Single substitutions in a minibinder against a bacterial monooxygenase

Target monooxygenase: MTRRVRVLVWHADLGAPEELLETYHQVSRKMAGTAGLLGNELLRSTTEPGTYVLISEWESLAAFRAWDVSDGHLVTVPLRRFRDPRRPGRPFDICEVDAAY

Starting minibinder, 90 residues: MEIVLRFLEWVERYVREGADLPPSPEEDAEYIEHHKEVNALRKAARAAGEDRLAELLEEFLRLARRIFDLGQPEALEALRRQYEAVRRAA

Modelled complex:
């Protein structure tokens, strides 16, 4: 059974939340049409000020891995400066959807 | 193989010199160039039917991304081991 994948990446706004949001929009427009990408969202934490989670959803782990190694992932490099440096050990997670309603 | 070693050495310097800080535009550009060079080797290996080498280069690229793009410098030892596997298969 092929399961959908959600990839979570923590970001910090570095005191510039408007720059993070604009960068997210520019990257997401370039991601449009990526094979296997079902969508993405930028979530703002309500309990940890300045923290955001970018969640993307993929048709399968294989689709995400093909993109991850491709030159296509390089469009996301401008977001790298916002990766959350305060979250050692787990700045991201790659999860299969094990159950959903 | 010099291209893959140069990327490994670049990642080692990146980790040593401040992987816990936001990267500069220059570091972003350097990462992009190194990735493209190694990925071109992966594609060439695949086109030549060297599937094992292509798979090893693919994993090398994933580990380098974990270090630079995802902020996981602890993956550096795995990247070094992956380089050795690539070198042996080349």
């Amino acid at each position: 059974m092929t399961r959908r994948v959600r990839v979570l990446v923590w970001h910090a706004d570095l005191g510039a939340p408007e720059e993070l949001l604009e960068t997210y929009h520019q990257v997401s427009r370039k991601m449009a049409g990526t094979a296997g990408l079902l969508g993405n969202e930028l979530l703002r934490s309500t309990t940890e000020p300045g923290t955001y989670v970018l969640i993307s959803e993929w048709e399968s782990l294989a689709a995400f891995r093909a993109w991850d190694v491709s030159d296509g992932h390089l469009v996301t490099v401008p977001l790298r400066r916002f990766r959350d440096p305060r979250r050692p050990g787990r700045p991201f997670d790659i999860c299969e959807v094990d159950a959903a309603y | 193989m010099e291209i893959v070693l140069r990327f490994l050495e670049w990642v080692e310097r990146y980790v040593r010199e401040g992987a816990d800080l936001p990267p500069s535009p220059e570091e972003d550009a350097e990462y992009i160039e190194h990735h493209k060079e190694v990925n071109a080797l992966r594609k060439a290996a695949r086109a030549a039917g060297e599937d094992r080498l292509a798979e090893l280069l693919e994993e090398f690229l994933r580990l380098a991304r974990r270090i630079f793009d995802l902020g996981q410098p602890e993956a550096l030892e795995a990247l070094r081991r992956q380089y050795e596997a690539v070198r042996r298969a080349a």

The site is a mostly helical stretch of the target from Phe64 to Arg83, together with Val9 and the segment from Gly89 to Phe92. It presents hydrophobic side chains (Val69, Leu74, Val77, Phe92) among polar and charged ones (Asp68, Asp71, His73 and several arginines). The binder meets it mainly through its second and third helices and the loop preceding the second.

All structures and binding outcomes described here are computational predictions, and none has been measured. Each variant carries one substitution in the binder and is compared with the parent sequence, the best design up to that point.

1. R62Q replaces a third-helix arginine that lies close to the like charge of target Arg65. The substitution is predicted to be deleterious. Gln62 only grazes target Asp68 and Val69. Binder Arg65 and Asp69 gain backbone-mediated hydrogen bonds, but binder His35 loses its bonds to the backbone of target Val69 and Ser70. That disturbance may outweigh any relief of charge repulsion.

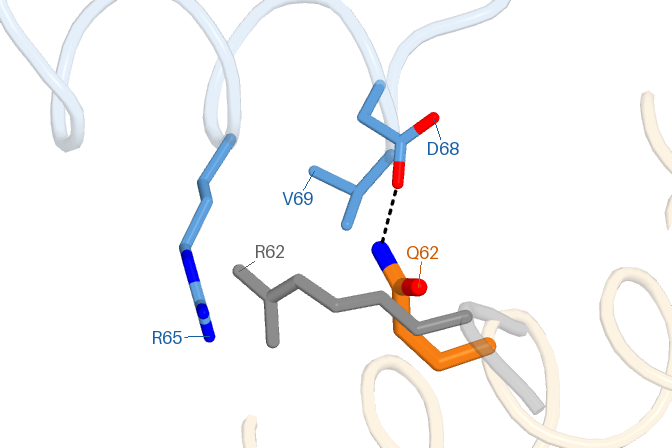
R62Q near target Arg65, Asp68 and Val69, with the old side chain in gray, the new one in orange and target residues in blue. Throughout, dashed lines are the polar contacts of just the one model drawn; some don't hold up in repeat predictions, and the text doesn't count them.

2. N39T alters a second-helix asparagine that hydrogen-bonds to target Asp71. This change is expected to hurt. Thr39 rests against Asp71 without the bond, and the binder shifts, breaking the hydrogen bonds from its Tyr31 to target His73 and from its His35 to the target backbone. The shorter, branched threonine probably cannot hold the helix where the asparagine amide does.

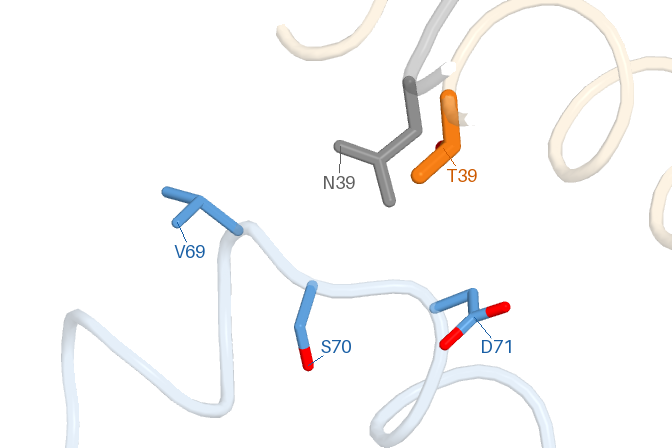
N39T with target Val69, Ser70 and Asp71.

3. Phe68, in the third helix, lies against target Arg80 and hydrogen-bonds to it through its own backbone. F68K is predicted to be deleterious, and the variant has no reliably modelled binding arrangement. A plausible cause is that lysine removes a flat surface suited to arginine and puts a positive charge beside another.

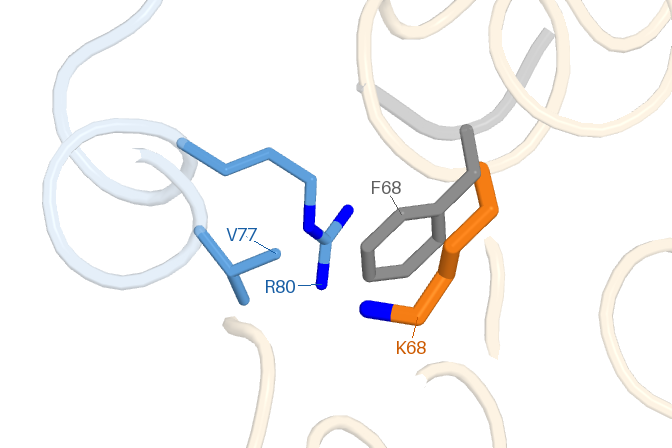
F68K with target Val77 and Arg80.

4. Y31F removes the hydroxyl from a second-helix tyrosine that hydrogen-bonds to target His73 and contacts Leu74 and Val77. The predicted effect is strongly deleterious, and the binder can no longer be placed with confidence. Since the ring is retained, the hydroxyl and its bond to His73 appear central to positioning this helix.

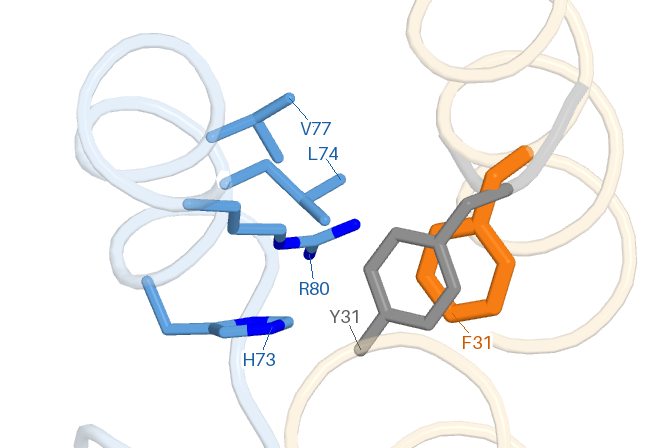
Y31F with target His73, Leu74, Val77 and Arg80.

5. L8A shortens a first-helix leucine that has no consistent contact with the target. The substitution is predicted to be beneficial, and the variant becomes the parent sequence. Ala8 also stays clear of the target, while binder Arg65 no longer sits near the like charge of target Arg83. A small adjustment within the binder may be responsible, but the contacts do not establish a cause.

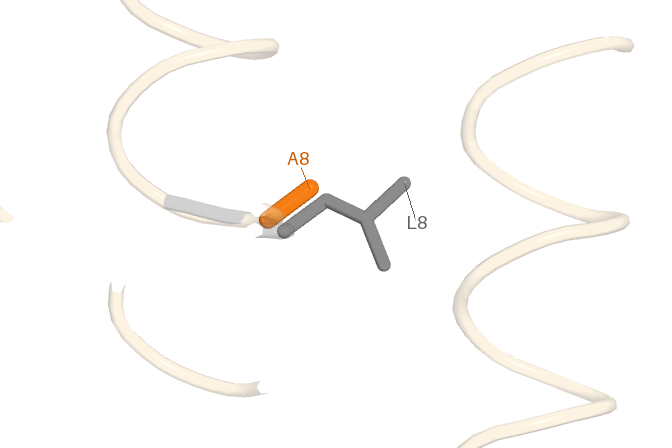
L8A, with no target residue close enough to be drawn.

6. His35, in the second helix, hydrogen-bonds to target Asp71 and to the backbone of Val69 and Ser70, and nestles against Asp71, His73 and Leu74. H35I is expected to hurt severely. No dependable complex emerges for this variant. Isoleucine has neither a ring nor hydrogen-bonding groups in its side chain, so it probably fits this polar spot poorly.

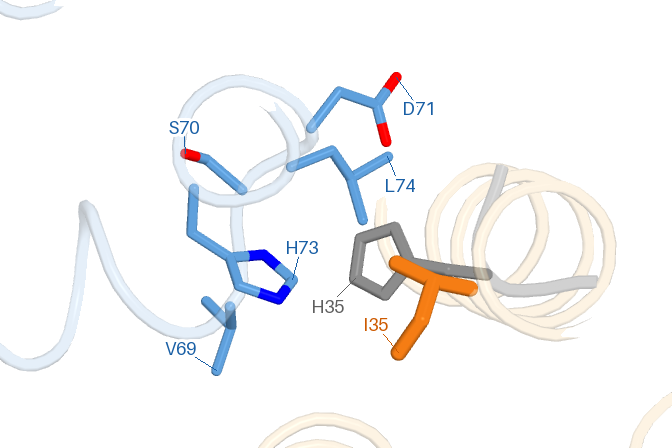
H35I with target Val69, Ser70, Asp71, His73 and Leu74.

7. R42L exchanges a second-helix arginine that only brushes target Val69. The predicted outcome is neutral, and the parent sequence is kept. Leu42 makes no lasting target contact. Binder His35 trades its hydrogen bond to target Ser70 for simple contact, and binder Arg65 loses its salt bridge to target Asp68. Position 42 seems too peripheral to matter much.

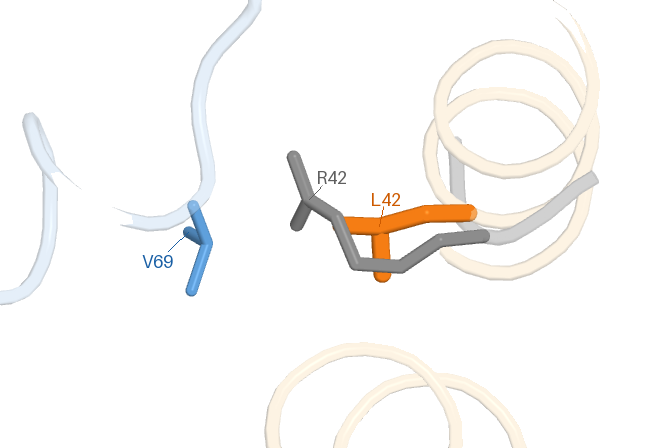
R42L with target Val69.

8. L61H puts a polar ring in place of a third-helix leucine that touches target Val69. Little change in binding is expected, and Leu61 stays. His61 keeps the Val69 contact. Elsewhere, binder Asp28 gains a salt bridge to target Arg80, while binder Tyr14 and His35 lose hydrogen bonds to target Arg80 and Asp71, respectively. These changes may roughly cancel.

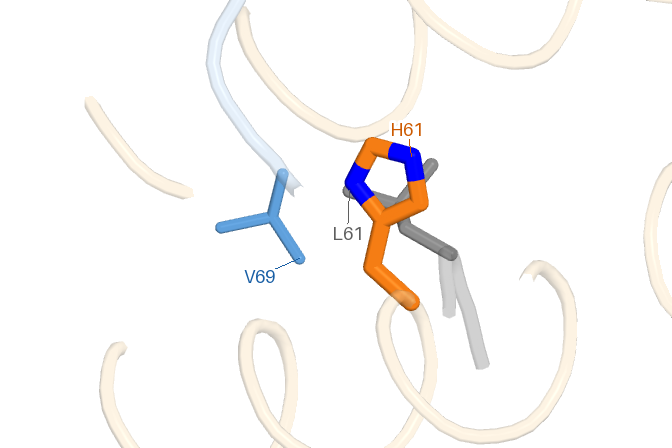
L61H with target Val69.

9. H35Q substitutes a polar amide for the histidine that bonds to target Val69, Ser70 and Asp71. The variant is predicted to be strongly deleterious. Gln35 still touches target His73 and Leu74 but makes none of the histidine's hydrogen bonds, and binder Leu61 loses contact with target Val69. Taken with H35I, this suggests that the site needs the particular geometry of the imidazole ring, which neither bulk nor polarity alone supplies.

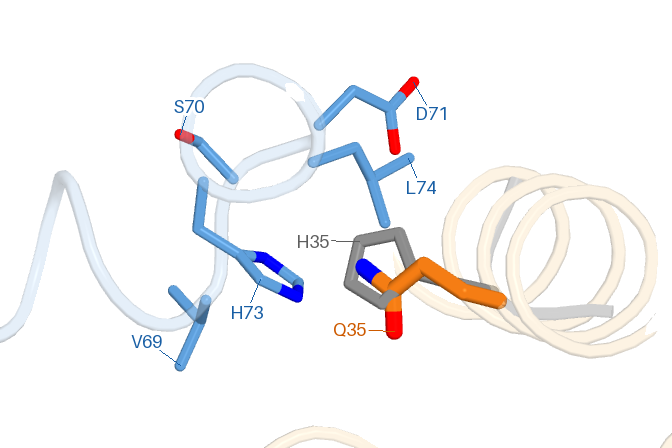
H35Q with target Val69, Ser70, Asp71, His73 and Leu74.

10. Pro23, in the loop before the second helix, lies against target Arg80 and Arg81. P23W is expected to help greatly, and this variant becomes the parent sequence. Trp23 rests on Arg81, and binder Glu27 and Asp28 form salt bridges with Arg80. The salt bridge from binder Arg65 to target Asp68 is lost, as is the backbone bond from binder Phe68 to Arg80. The broad indole ring suits an arginine side chain, and replacing proline may also let the nearby acidic residues settle around Arg80.

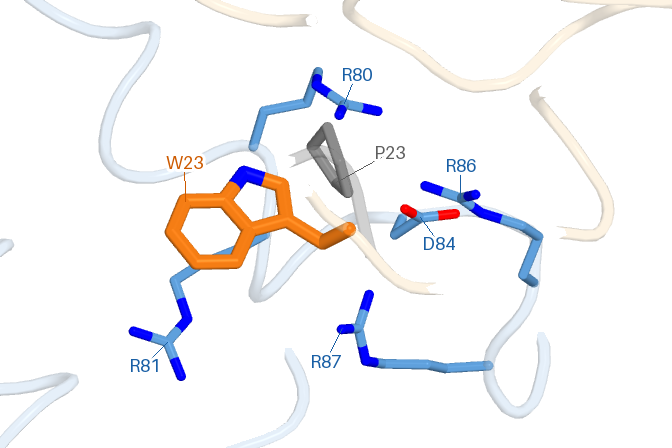
P23W with target Arg80, Arg81, Asp84, Arg86 and Arg87.

11. K36R changes a second-helix lysine that leans on target Leu74. The substitution is predicted to be neutral and is not retained. Arg36 makes the same contact, probably because both side chains offer a long aliphatic stem to the leucine.

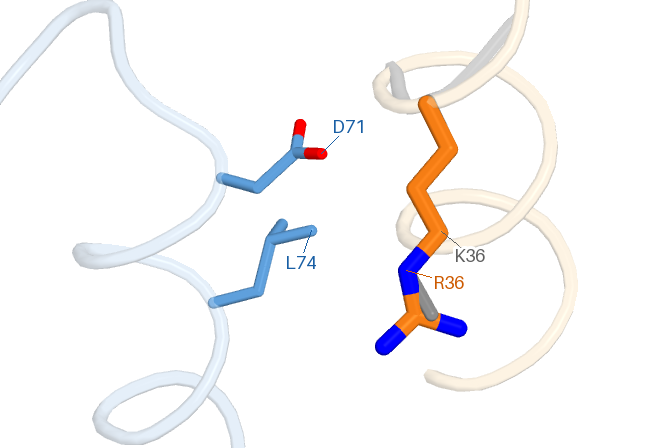
K36R with target Asp71 and Leu74.

12. D69L replaces a third-helix aspartate that forms a salt bridge and a backbone hydrogen bond with target Arg83. A beneficial effect is predicted, and the variant is carried forward as the parent sequence. Leu69 fits against target Val77 and Arg80. In addition, binder Phe68 bonds to Arg83 through its backbone, binder Leu70 reaches target Val9, and binder Glu59 pairs with target Arg65. Covering Val77 and the stem of Arg80 is likely worth more than the lost charge pair.

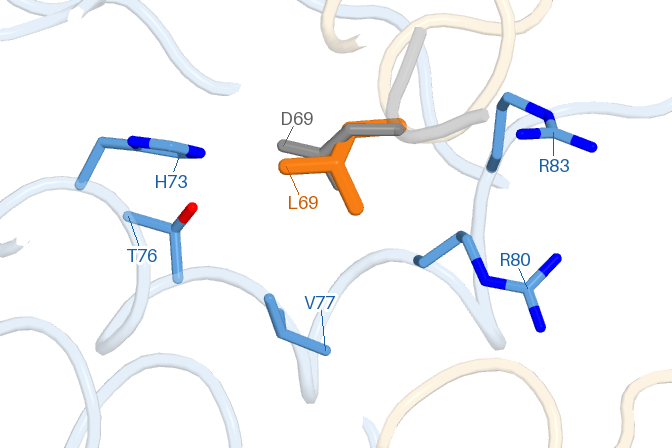
D69L with target His73, Thr76, Val77, Arg80 and Arg83.

13. Ile67, in the third helix, makes only glancing contact with target Arg83. Enlarging it through I67W is expected to make little difference, so the parent sequence stands. Trp67 is just as marginal a contact, and the salt bridges from binder Lys43 and Glu59 to target Asp71 and Arg65 disappear. The added bulk apparently finds no target surface to cover.

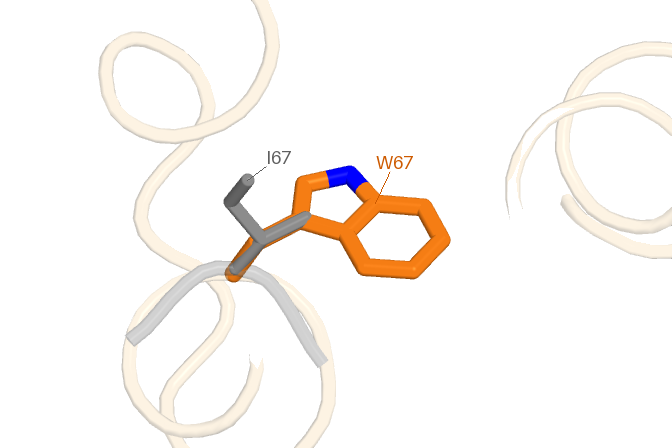
I67W, with no target residue close enough to be drawn.

14. R62H revisits an arginine that, in the current parent sequence, forms a salt bridge with target Asp68 and hydrogen-bonds to the backbone of target Arg65, lying against both despite the latter's like charge. The prediction is neutral, and Arg62 is kept. His62 hydrogen-bonds to both residues and also touches target Val69, while binder Lys43 loses its salt bridge. Histidine seems to replace the arginine's contacts adequately. Unlike Gln62, tested in an earlier background, it leaves the bonds of binder His35 intact.

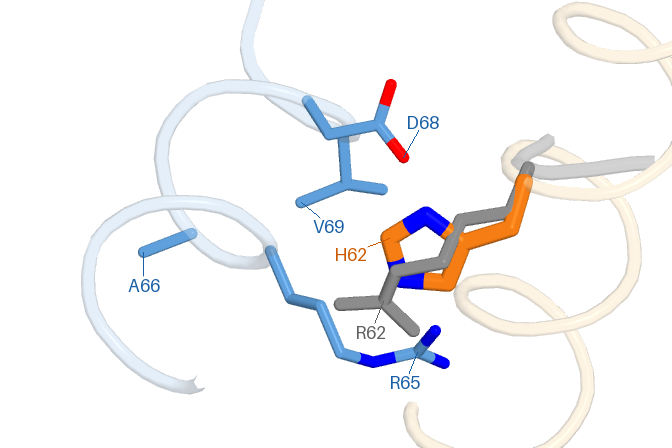
R62H with target Arg65, Ala66, Asp68 and Val69.

15. I67V trims the isoleucine that skims target Arg83. This substitution is predicted to be neutral and is not adopted. Val67 has no persistent target contact. With larger and smaller side chains both tolerated, the position probably contributes little to the interface.

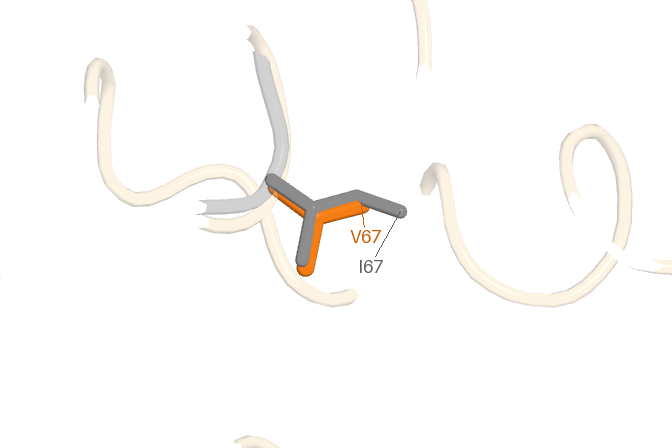
I67V, with no target residue close enough to be drawn.

16. K43I removes the charge from a second-helix lysine that forms a salt bridge with target Asp71. It is expected neither to help nor to hurt, and Lys43 remains. Ile43 does not hold any contact with the target. The salt bridge appears dispensable, perhaps because binder His35 and Asn39 already engage Asp71.

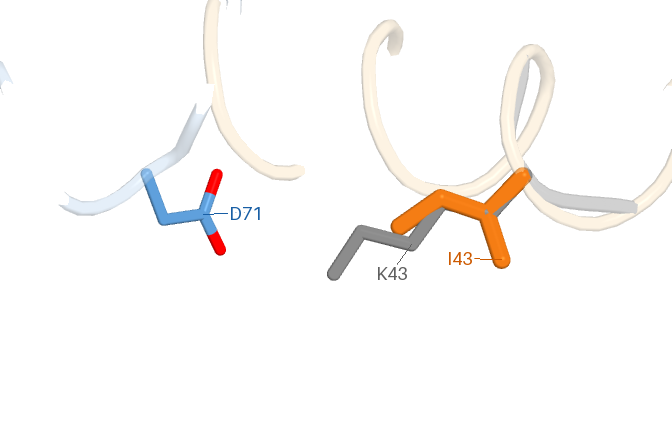
K43I with target Asp71.

17. L61V shortens the leucine that sits against target Val69. Predicted binding is essentially unchanged, and the parent sequence is retained. Val61 preserves the contact, as His61 does, suggesting that this spot accepts side chains of varied size and polarity.

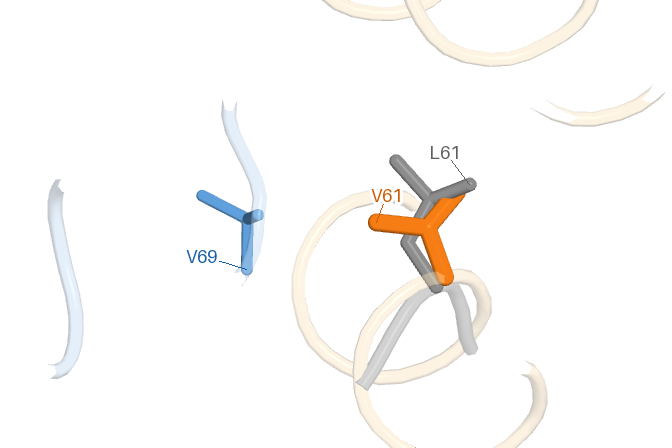
L61V with target Val69.

The best design combines L8A, P23W and D69L. It is predicted to be a large improvement on the starting minibinder, and its interface is modelled with confidence.

Final sequence: MEIVLRFAEWVERYVREGADLPWSPEEDAEYIEHHKEVNALRKAARAAGEDRLAELLEEFLRLARRIFLLGQPEALEALRRQYEAVRRAA

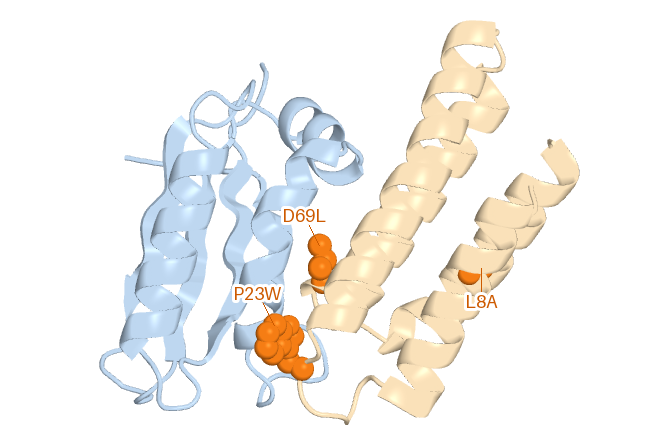
The final complex, with the target in pale blue, the binder in pale orange and side chains that differ from the start as orange spheres.

The predictions favor a binder anchored by precise hydrogen bonds from its second helix: Tyr31 to target His73, His35 to target Asp71 and the backbone of Val69 and Ser70, and Asn39 to Asp71. Even modest substitutions at these positions are expected to hurt, especially at 31 and 35. Binder Tyr31 and Ile32 also cover the target's hydrophobic Leu74 and Val77.

Around target Arg80 and Arg81, the models favor aromatic and hydrophobic side chains supported by acidic neighbors. On the binder, this means tryptophan at 23, phenylalanine at 68 and leucine at 69, with Glu27 and Asp28 pairing with Arg80. Binder Leu70 extends the nonpolar contact to target Val9 and Phe92. Position 62 accepts arginine or histidine, and alanine is preferred to leucine at 8, away from the interface.

Binder positions 36, 42, 43, 61 and 67 tolerate the substitutions tested but gain nothing from them. The predictions argue against disturbing the hydrogen bonds of Tyr31, His35 and Asn39, placing lysine at 68 beside target Arg80, using glutamine at 62, or keeping a salt bridge at 69 where a hydrophobic side chain can reach target Val77.